Editing a nanobody against an SKP1 component POZ domain-containing protein

The target is an SKP1 component POZ domain-containing protein from lamiids, possibly a single domain of it: MIILRSFDRETFEVDEAVALESQTIKHMIEDDYDNTVIPLPNITSKILVKVIEYCKNHLEVPKAEDKTAKKD

The starting nanobody, numbered sequentially along its chain, is: QVQLVESGGGLVQAGGSLRLSCAASGFTISDLAAWWYRQAPGKEREWVAAINKKGSRTWYADSVKGRFTISRDNAKNTVYLQMNSLKPEDTAVYYCNVDRLIPGRPPEDYWGQGTQVTVSA

Here is the predicted structure of the unmutated complex.
């Protein structure tokens, strides 16, 4: 588990594999490789939610099946 | 008992400098990111600067870039904010913050009681 912290004081717990799908977050993890809390002071929580959703979708890999493309 | 104590605030003329310190006791901050915030009377608390646990990355709000420098001395369990070229709009109570965030556990935020910075024209 990696914890992401936005400057507007929101936290998000994500699997490390999910966090590593973002090149930006990956570089920060590599800079602080034994740290499970990553500050993201340049990102609001609203933007960070969208980044996390993007990473989760790419981690689950676009398979030939539509099982990850569920309706809302 | 865990505690953060800010110090180094005061009254200074515009263009002057101050160095704030944030000393932790009862716990070690060398594995925690640290943040500075400020709050002027009647305004919302505003983020100022952040530093990662190693001190290898720093971040600044646009309003203070080039004037303020965050740093840390993990051997002294202390975080600093060097404030140069101070302006009256920098007048605020300055708070340091560290977060103990463990996956699957409630967040533990630690704040100091604040130190007043007043910049006179």
């Amino acid at each position: 588990m990696i914890i992401l912290r936005s400057f507007d004081r929101e936290t998000f717990e994500v699997d490390e594999a999910v966090a590593l799908e973002s090149q930006t977050i990956k570089h920060m993890i590599e800079d602080d490789y034994d740290n499970t809390v990553i500050p993201l002071p340049n990102i609001t929580s609203k933007i960070l939610v969208k980044v996390i959703e993007y990473c989760k979708n790419h981690l689950e890999v676009p398979k030939a099946e539509d099982k990850t493309a569920k309706k809302d | 008992q865990v505690q953060l104590v800010e110090s180094g605030g005061g009254l200074v003329q515009a263009g002057g400098s101050l160095r704030l310190s944030c000393a932790a006791s009862g716990f070690t901050i060398s594995d925690l990111a640290a943040w500075w915030y400020r709050q002027a009377p009647g305004k919302e608390r505003e983020w100022v600067a952040a530093i990662n646990k190693k001190g290898s990355r720093t971040w600044y709000a646009d309003s203070v870039k080039g004037r303020f420098t965050i740093s840390r001395d993990n051997a002294k369990n202390t975080v600093y904010l060097q404030m140069n070229s101070l302006k009256p709009e920098d007048t605020a109570v300055y708070y340091c913050n560290v977060d103990r965030l463990i996956p699957g556990r409630p967040p533990e935020d630690y704040w100091g009681q604040g130190t007043q910075v007043t910049v006179s024209a």

Every structure and binding outcome here is predicted, and none has been measured.

Step 1. The binder receives Trp35→Arg in CDR1 and Asn52→Arg, Lys53→Ala and Arg57→Lys in CDR2. The starting design, our first parent, has no reliable pose, so the old residues have no assignable contacts. Here's what the edits do: they lower predicted affinity. The variant also lacks a reliable pose, leaving the loss unexplained. The parent stays.

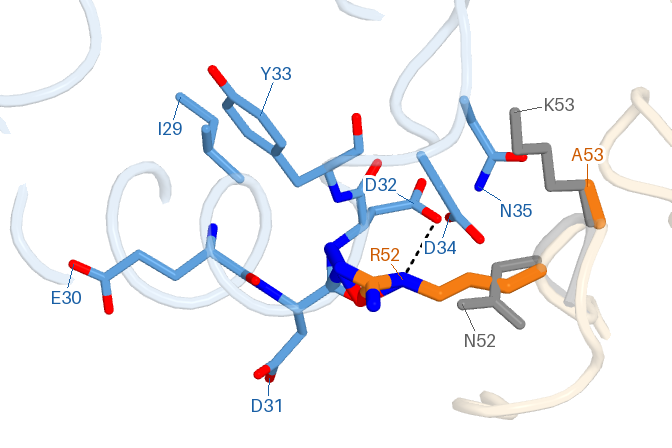
Asn52→Arg and Lys53→Ala near target Asp31, Asp32 and Asp34, with the old binder overlaid on the new pose; old side chains are gray, new ones orange and target residues blue. These views use one predicted model apiece and draw its polar contacts as dashes; the text follows the consensus of the predictions, so the two can differ.

Step 2. Lys53→Asn removes a positive charge from CDR2, again with no known contacts. With it in place, the binder is expected to bind about as well as before. Its placement remains uncertain, so we learn little about this position and keep the parent.

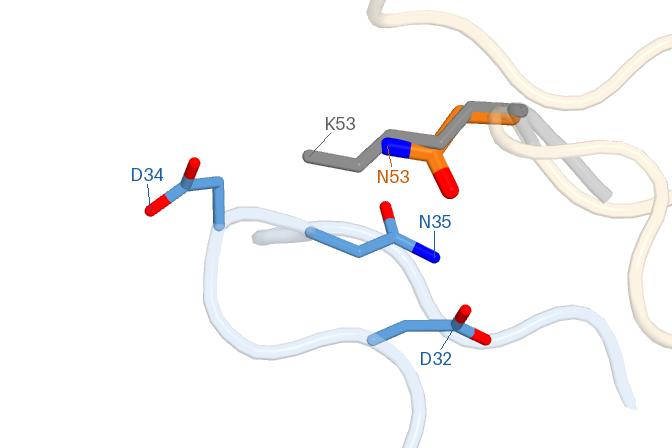
Lys53→Asn with target Asp32, Asp34 and Asn35.

Step 3. Asp99→Leu replaces a CDR3 acid whose partners are likewise unknown. Put simply, the binder is predicted to stick more tightly. A credible pose now appears, with Leu99 against target Val37. A hydrophobic side chain probably suits that neighbor better than a carboxylate, which is costly to strip of water. This becomes the parent.

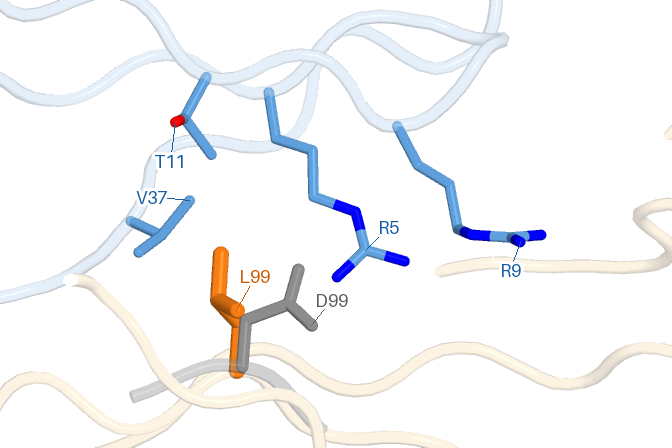
Asp99→Leu with target Arg5, Arg9, Thr11 and Val37.

Step 4. Asn52→Asp alters a CDR2 residue that hydrogen-bonds to and rests against target Asp32. Our calculations indicate that the edit strongly disfavors complex formation. No dependable pose remains. Aspartate is about the same size but cannot donate the amide's hydrogen bond, and its charge likely repels target Asp31 and Asp32. Asn52 stays.

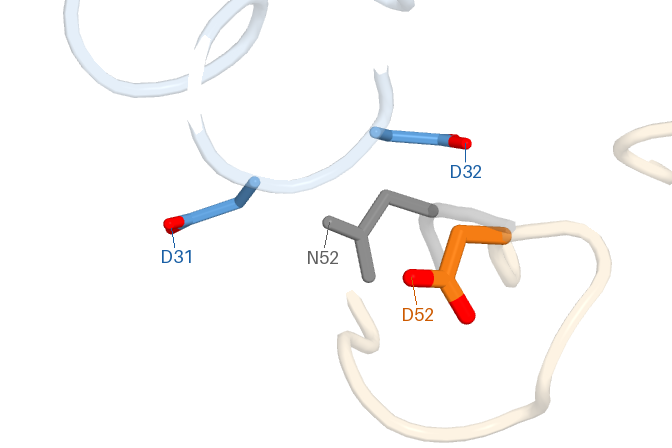
Asn52→Asp beside target Asp31 and Asp32.

Step 5. Leu101→Val shortens a CDR3 side chain touching target Ile3, Thr36 and Val37. The edit leaves predicted affinity about unchanged. Val101 reaches only Ile3, and binder Lys54 loses its hydrogen bond to the backbone of target Asp31. These contacts seem dispensable here, but without a gain the parent keeps leucine.

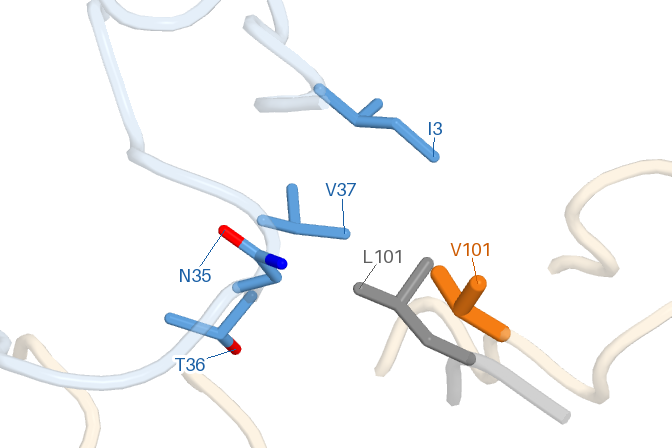
Leu101→Val with target Ile3, Asn35, Thr36 and Val37.

Step 6. Asn97→Glu changes a CDR3 residue that hydrogen-bonds to target Arg5. With glutamate in place, the modelled binder plausibly binds better. Glu97 forms salt bridges with both Arg5 and Arg9 of the target. Binder Tyr37 trades packing on Arg9 for a hydrogen bond, while binder Asp109 loses its salt bridge to Arg5. One acid pairing with two arginines likely outweighs that loss, and the edit carries forward.

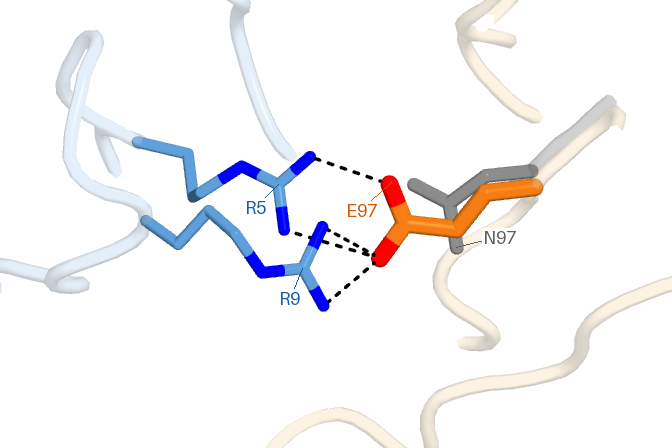
Asn97→Glu with target Arg5 and Arg9.

Step 7. Ala50→His, Asn52→Ser, Lys53→Glu and Leu101→Met come together. On the target, Ala50 grazes Pro41, Asn52 rests on Asp32, and Leu101 contacts Ile3, Asn35 and Thr36. Lys53 forms a salt bridge with target Asp34, touches Thr36 and hydrogen-bonds through its backbone to Asp32. In short, the variant is predicted to stick far less tightly. It has no reliable pose. Reversing Lys53's charge beside target acids is a reasonable suspect, though no edit is isolated. The parent stands.

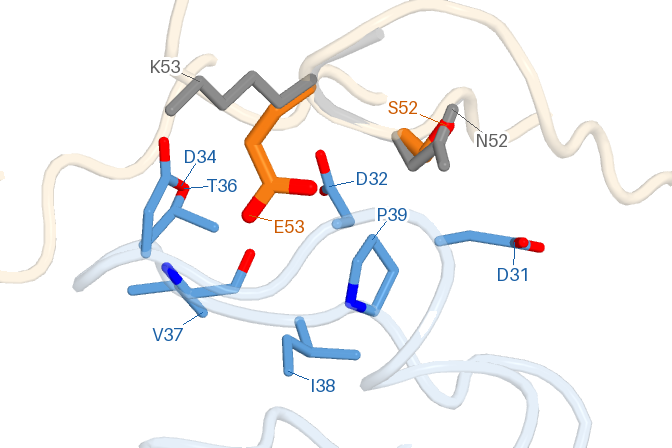
Lys53→Glu and Asn52→Ser overlaid on the parent's pose, near target Asp31, Asp32, Asp34 and Thr36.

Step 8. The edits are Asn52→Gln, Lys54→Pro and Leu99→Met. Asn52 lies against target Asp32, Lys54 hydrogen-bonds with target Asp31 and Asp32, and Leu99 touches target Arg5 and Val37. The calculations indicate that this set strongly disfavors the complex. The pose becomes uncertain. Proline lacks a backbone NH and may distort CDR2, but the other edits could also contribute. None is kept.

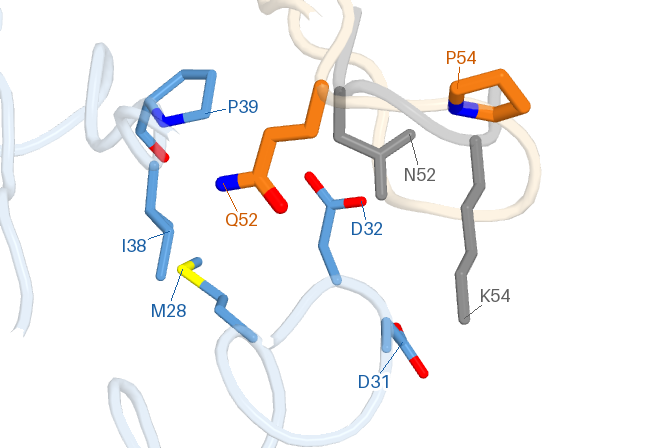
Asn52→Gln and Lys54→Pro overlaid on the parent's pose, near target Met28, Asp31 and Asp32.

Step 9. Arg57→Tyr replaces a CDR2 residue that lies against target His27 and Met28, hydrogen-bonds to the His27 backbone and forms a salt bridge with target Asp31. Here the computed affinity stays about the same. Tyr57 keeps the packing but neither polar contact, suggesting that a ring covering this helix can serve as well as a charge. The parent retains arginine.

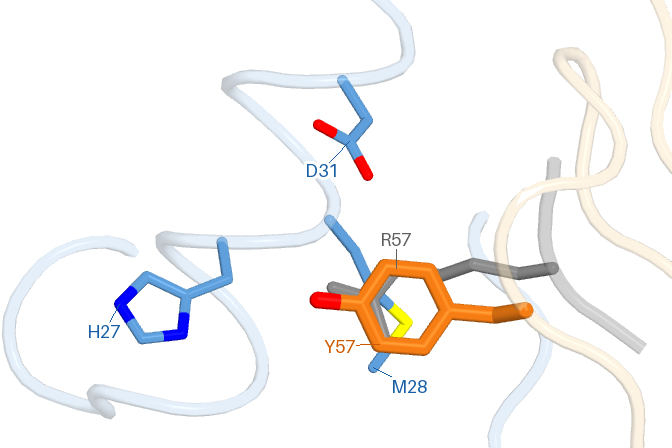
Arg57→Tyr with target His27, Met28 and Asp31.

Step 10. The binder takes Leu32→Val, Ser56→His and Pro107→Ile, one edit in each CDR. Leu32 brushes target Thr36, Ser56 brushes target Asp31, and Pro107 contacts target Ile3 and Val37. With these in place, the binder is expected to bind better. Ile107 adds target Thr11 to proline's contacts, Val32 still grazes Thr36, and His56 has no consistent partner. Binder Trp59 gains target Asn42, while binder Arg57 loses its salt bridge and its packing on Met28. Wider hydrophobic coverage by Ile107 may help, but the credit is shared. All three carry forward.

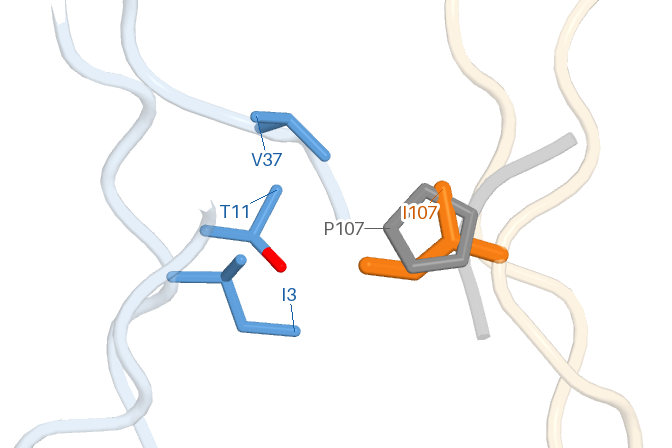
Pro107→Ile with target Ile3, Thr11 and Val37.

Step 11. Next come Asp31→Leu, Ala33→Pro, Leu99→Phe and Ile107→His. Binder Asp31 hydrogen-bonds through its backbone to target Thr36, and Ala33 sits on target Pro39. Leu99 covers target Arg5 and Val37, and Ile107 covers Ile3, Thr11 and Val37. Put simply, the predicted grip weakens. Pro33 and Phe99 widen their contacts, but His107 only skims Thr11, Leu31 lacks the hydrogen bond, and binder Tyr37 loses one to target Arg5. Those losses may outweigh the added packing. The parent stays.

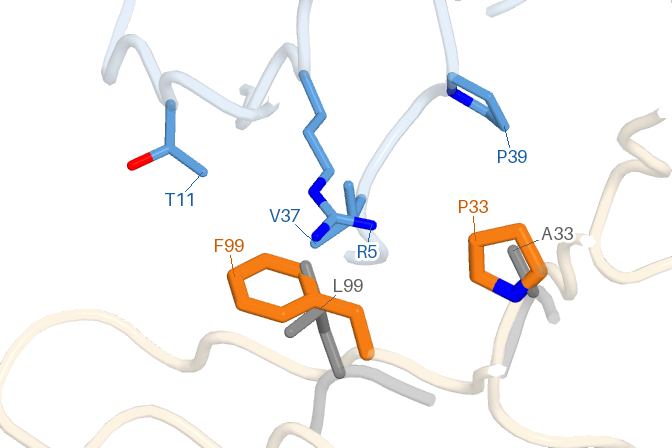
Leu99→Phe and Ala33→Pro with target Arg5, Thr11, Val37 and Pro39.

Step 12. This step combines Thr28→Ser, Asp31→Thr, Lys54→Gly and Arg57→Tyr. Thr28 has no regular partner, while binder Asp31 hydrogen-bonds to target Thr36. Lys54 and Arg57 bond to the backbones of target Asp31 and Met28, respectively. Our calculations indicate that the set favors complex formation. Ser28 remains free, Thr31 grazes target Asn35 and Thr36, and Tyr57 covers target His27, Met28 and Asp31. Gly54 and binder Lys53 gain backbone hydrogen bonds with target Asp32, and binder Asn52 gains a bond to target Asp31. Glycine may let CDR2 settle against these acids. Tyr57 alone was neutral in an earlier parent, so the gain probably involves other edits. All four are kept.

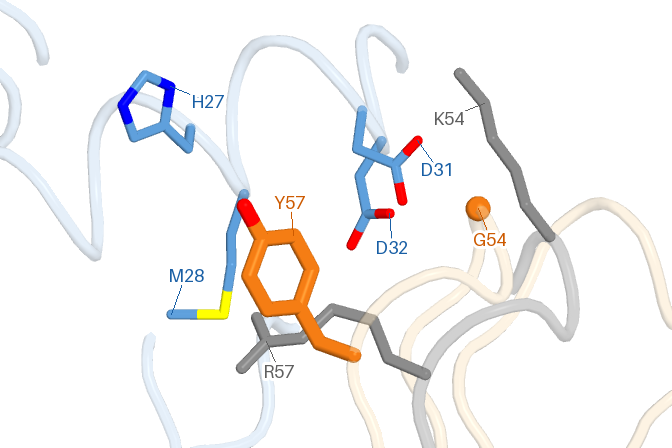
Arg57→Tyr and Lys54→Gly with target His27, Met28, Asp31 and Asp32.

Step 13. The edits are Trp35→Gln, Ala50→Asp, Gly54→Lys and Leu101→His. On the target, Trp35 lies against Arg5 and Pro39, Ala50 skims Pro39 and Pro41, Gly54 bonds to Asp32, and Leu101 touches Ile3, Asn35 and Thr36. Together these changes sharply lower predicted affinity. Gln35 hydrogen-bonds to Arg5 but loses the ring's packing, Asp50 presses on Pro41, and His101 keeps only Ile3. Lys54 retains the backbone bond and adds target Asp31 and Tyr33. Placing polar groups by the target's prolines is a likely cost, though untested alone. The parent remains.

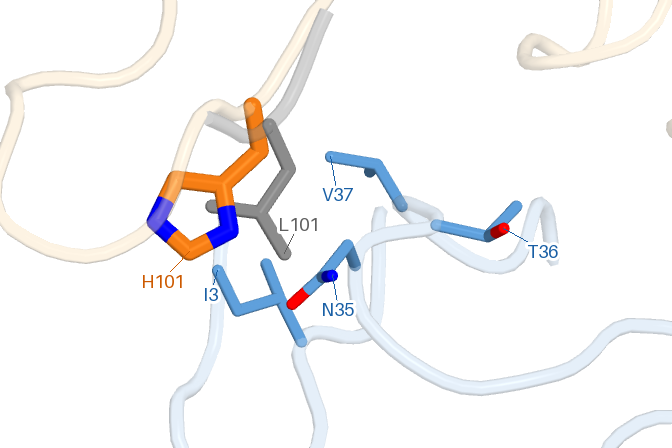
Leu101→His with target Ile3, Asn35, Thr36 and Val37.

Step 14. Val32→Pro, Ile51→Pro, Tyr57→His and Glu97→Gln arrive together. Val32 and Ile51 lightly touch target Thr36 and Pro39, respectively, Tyr57 covers the target helix, and Glu97 pairs with target Arg5 and Arg9. With these in place, the binder is modelled to bind far worse. No trustworthy pose emerges. Glutamine cannot form salt bridges, and two prolines may strain the backbone, but we cannot separate these effects. The parent is unchanged.

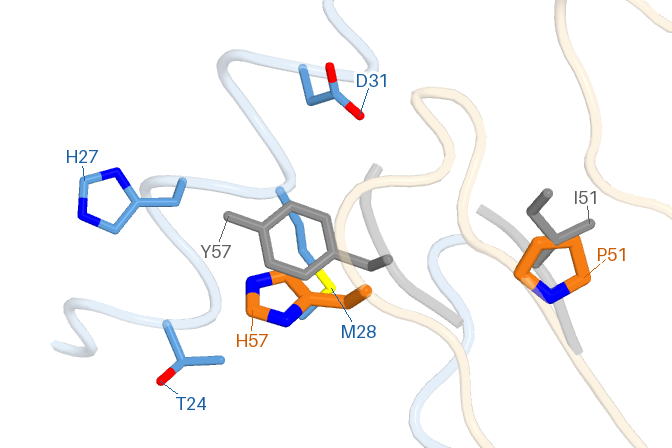
Tyr57→His and Ile51→Pro overlaid on the parent's pose, with target Thr24, His27, Met28 and Asp31.

Step 15. Ala33→Met enlarges the CDR1 residue resting on target Pro39. In short, the binder is predicted to stick much less tightly. It loses its reliable pose, probably because a long side chain does not fit where alanine's methyl group meets the target. Ala33 stays.

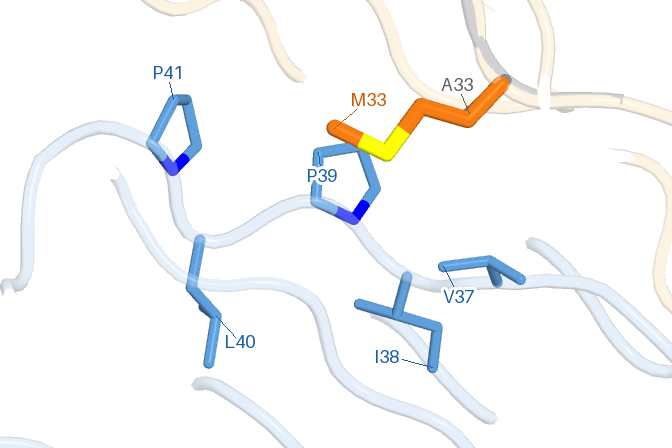
Ala33→Met overlaid on the parent's pose, beside target Val37, Pro39 and Pro41.

Step 16. Ala33→Leu, Ile51→Phe and Leu99→Trp each add bulk. Ala33 rests on target Pro39, Ile51 grazes it, and Leu99 contacts target Arg5 and Val37. The calculations indicate that these edits strongly disfavor the complex. The variant cannot be placed with confidence. Crowding at position 33 would agree with step 15, though the two new rings may also interfere. None is kept.

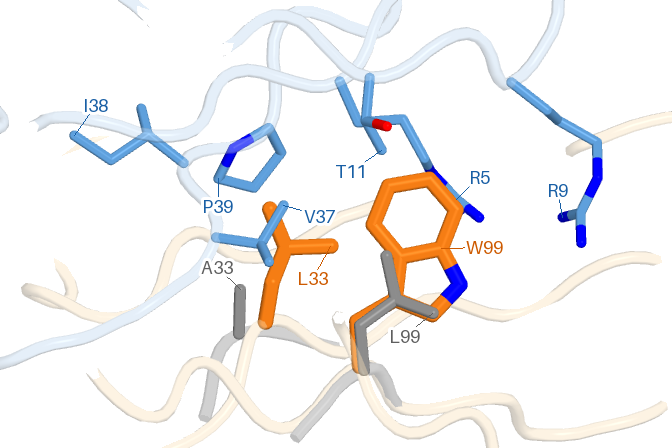
Leu99→Trp and Ala33→Leu overlaid on the parent's pose, with target Arg5, Arg9, Val37 and Pro39.

The best design is the one from step 12, which also carries the edits of steps 3, 6 and 10. It has a confidently modelled interface and is predicted to bind far better than the start: QVQLVESGGGLVQAGGSLRLSCAASGFSISTVAAWWYRQAPGKEREWVAAINKGGHYTWYADSVKGRFTISRDNAKNTVYLQMNSLKPEDTAVYYCEVLRLIPGRPIEDYWGQGTQVTVSA

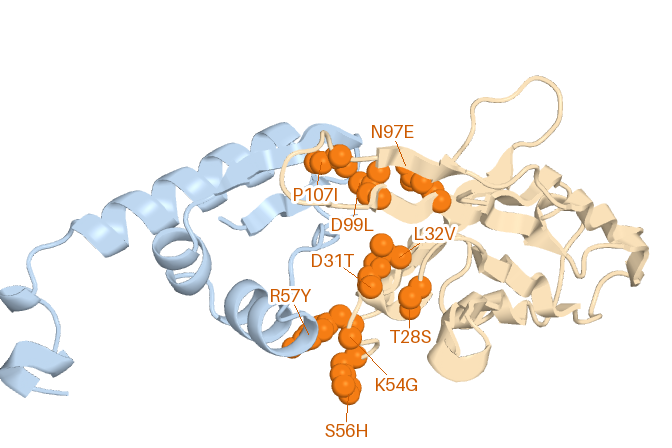
The whole final complex, with the target pale blue, the binder pale orange and side chains that differ from the start as orange spheres.

Against this target, the predictions favor an acid at binder position 97, facing target Arg5 and Arg9, and leucine at 99, against target Val37. Single edits support both choices. Binder Tyr37 and Asp109 add polar contacts to the arginines, while Leu101 and Ile107 extend the hydrophobic cover, with valine tolerated at 101. Around target Phe7, Pro39 and Pro41, the favored design keeps binder Trp35, Trp47 and Trp59, together with a small alanine at 33.

At the target's acidic Asp31 and Asp32, the predictions favor hydrogen bonds from binder Asn52, His56 and the backbone of Lys53 and Gly54, with tyrosine or arginine at 57 along the helix. They argue most directly against aspartate at 52 or 99 and a long side chain at 33. On weaker evidence from combined edits, they also discourage an acid at 53, prolines in CDR2 and polar replacements for Trp35 or Ile107.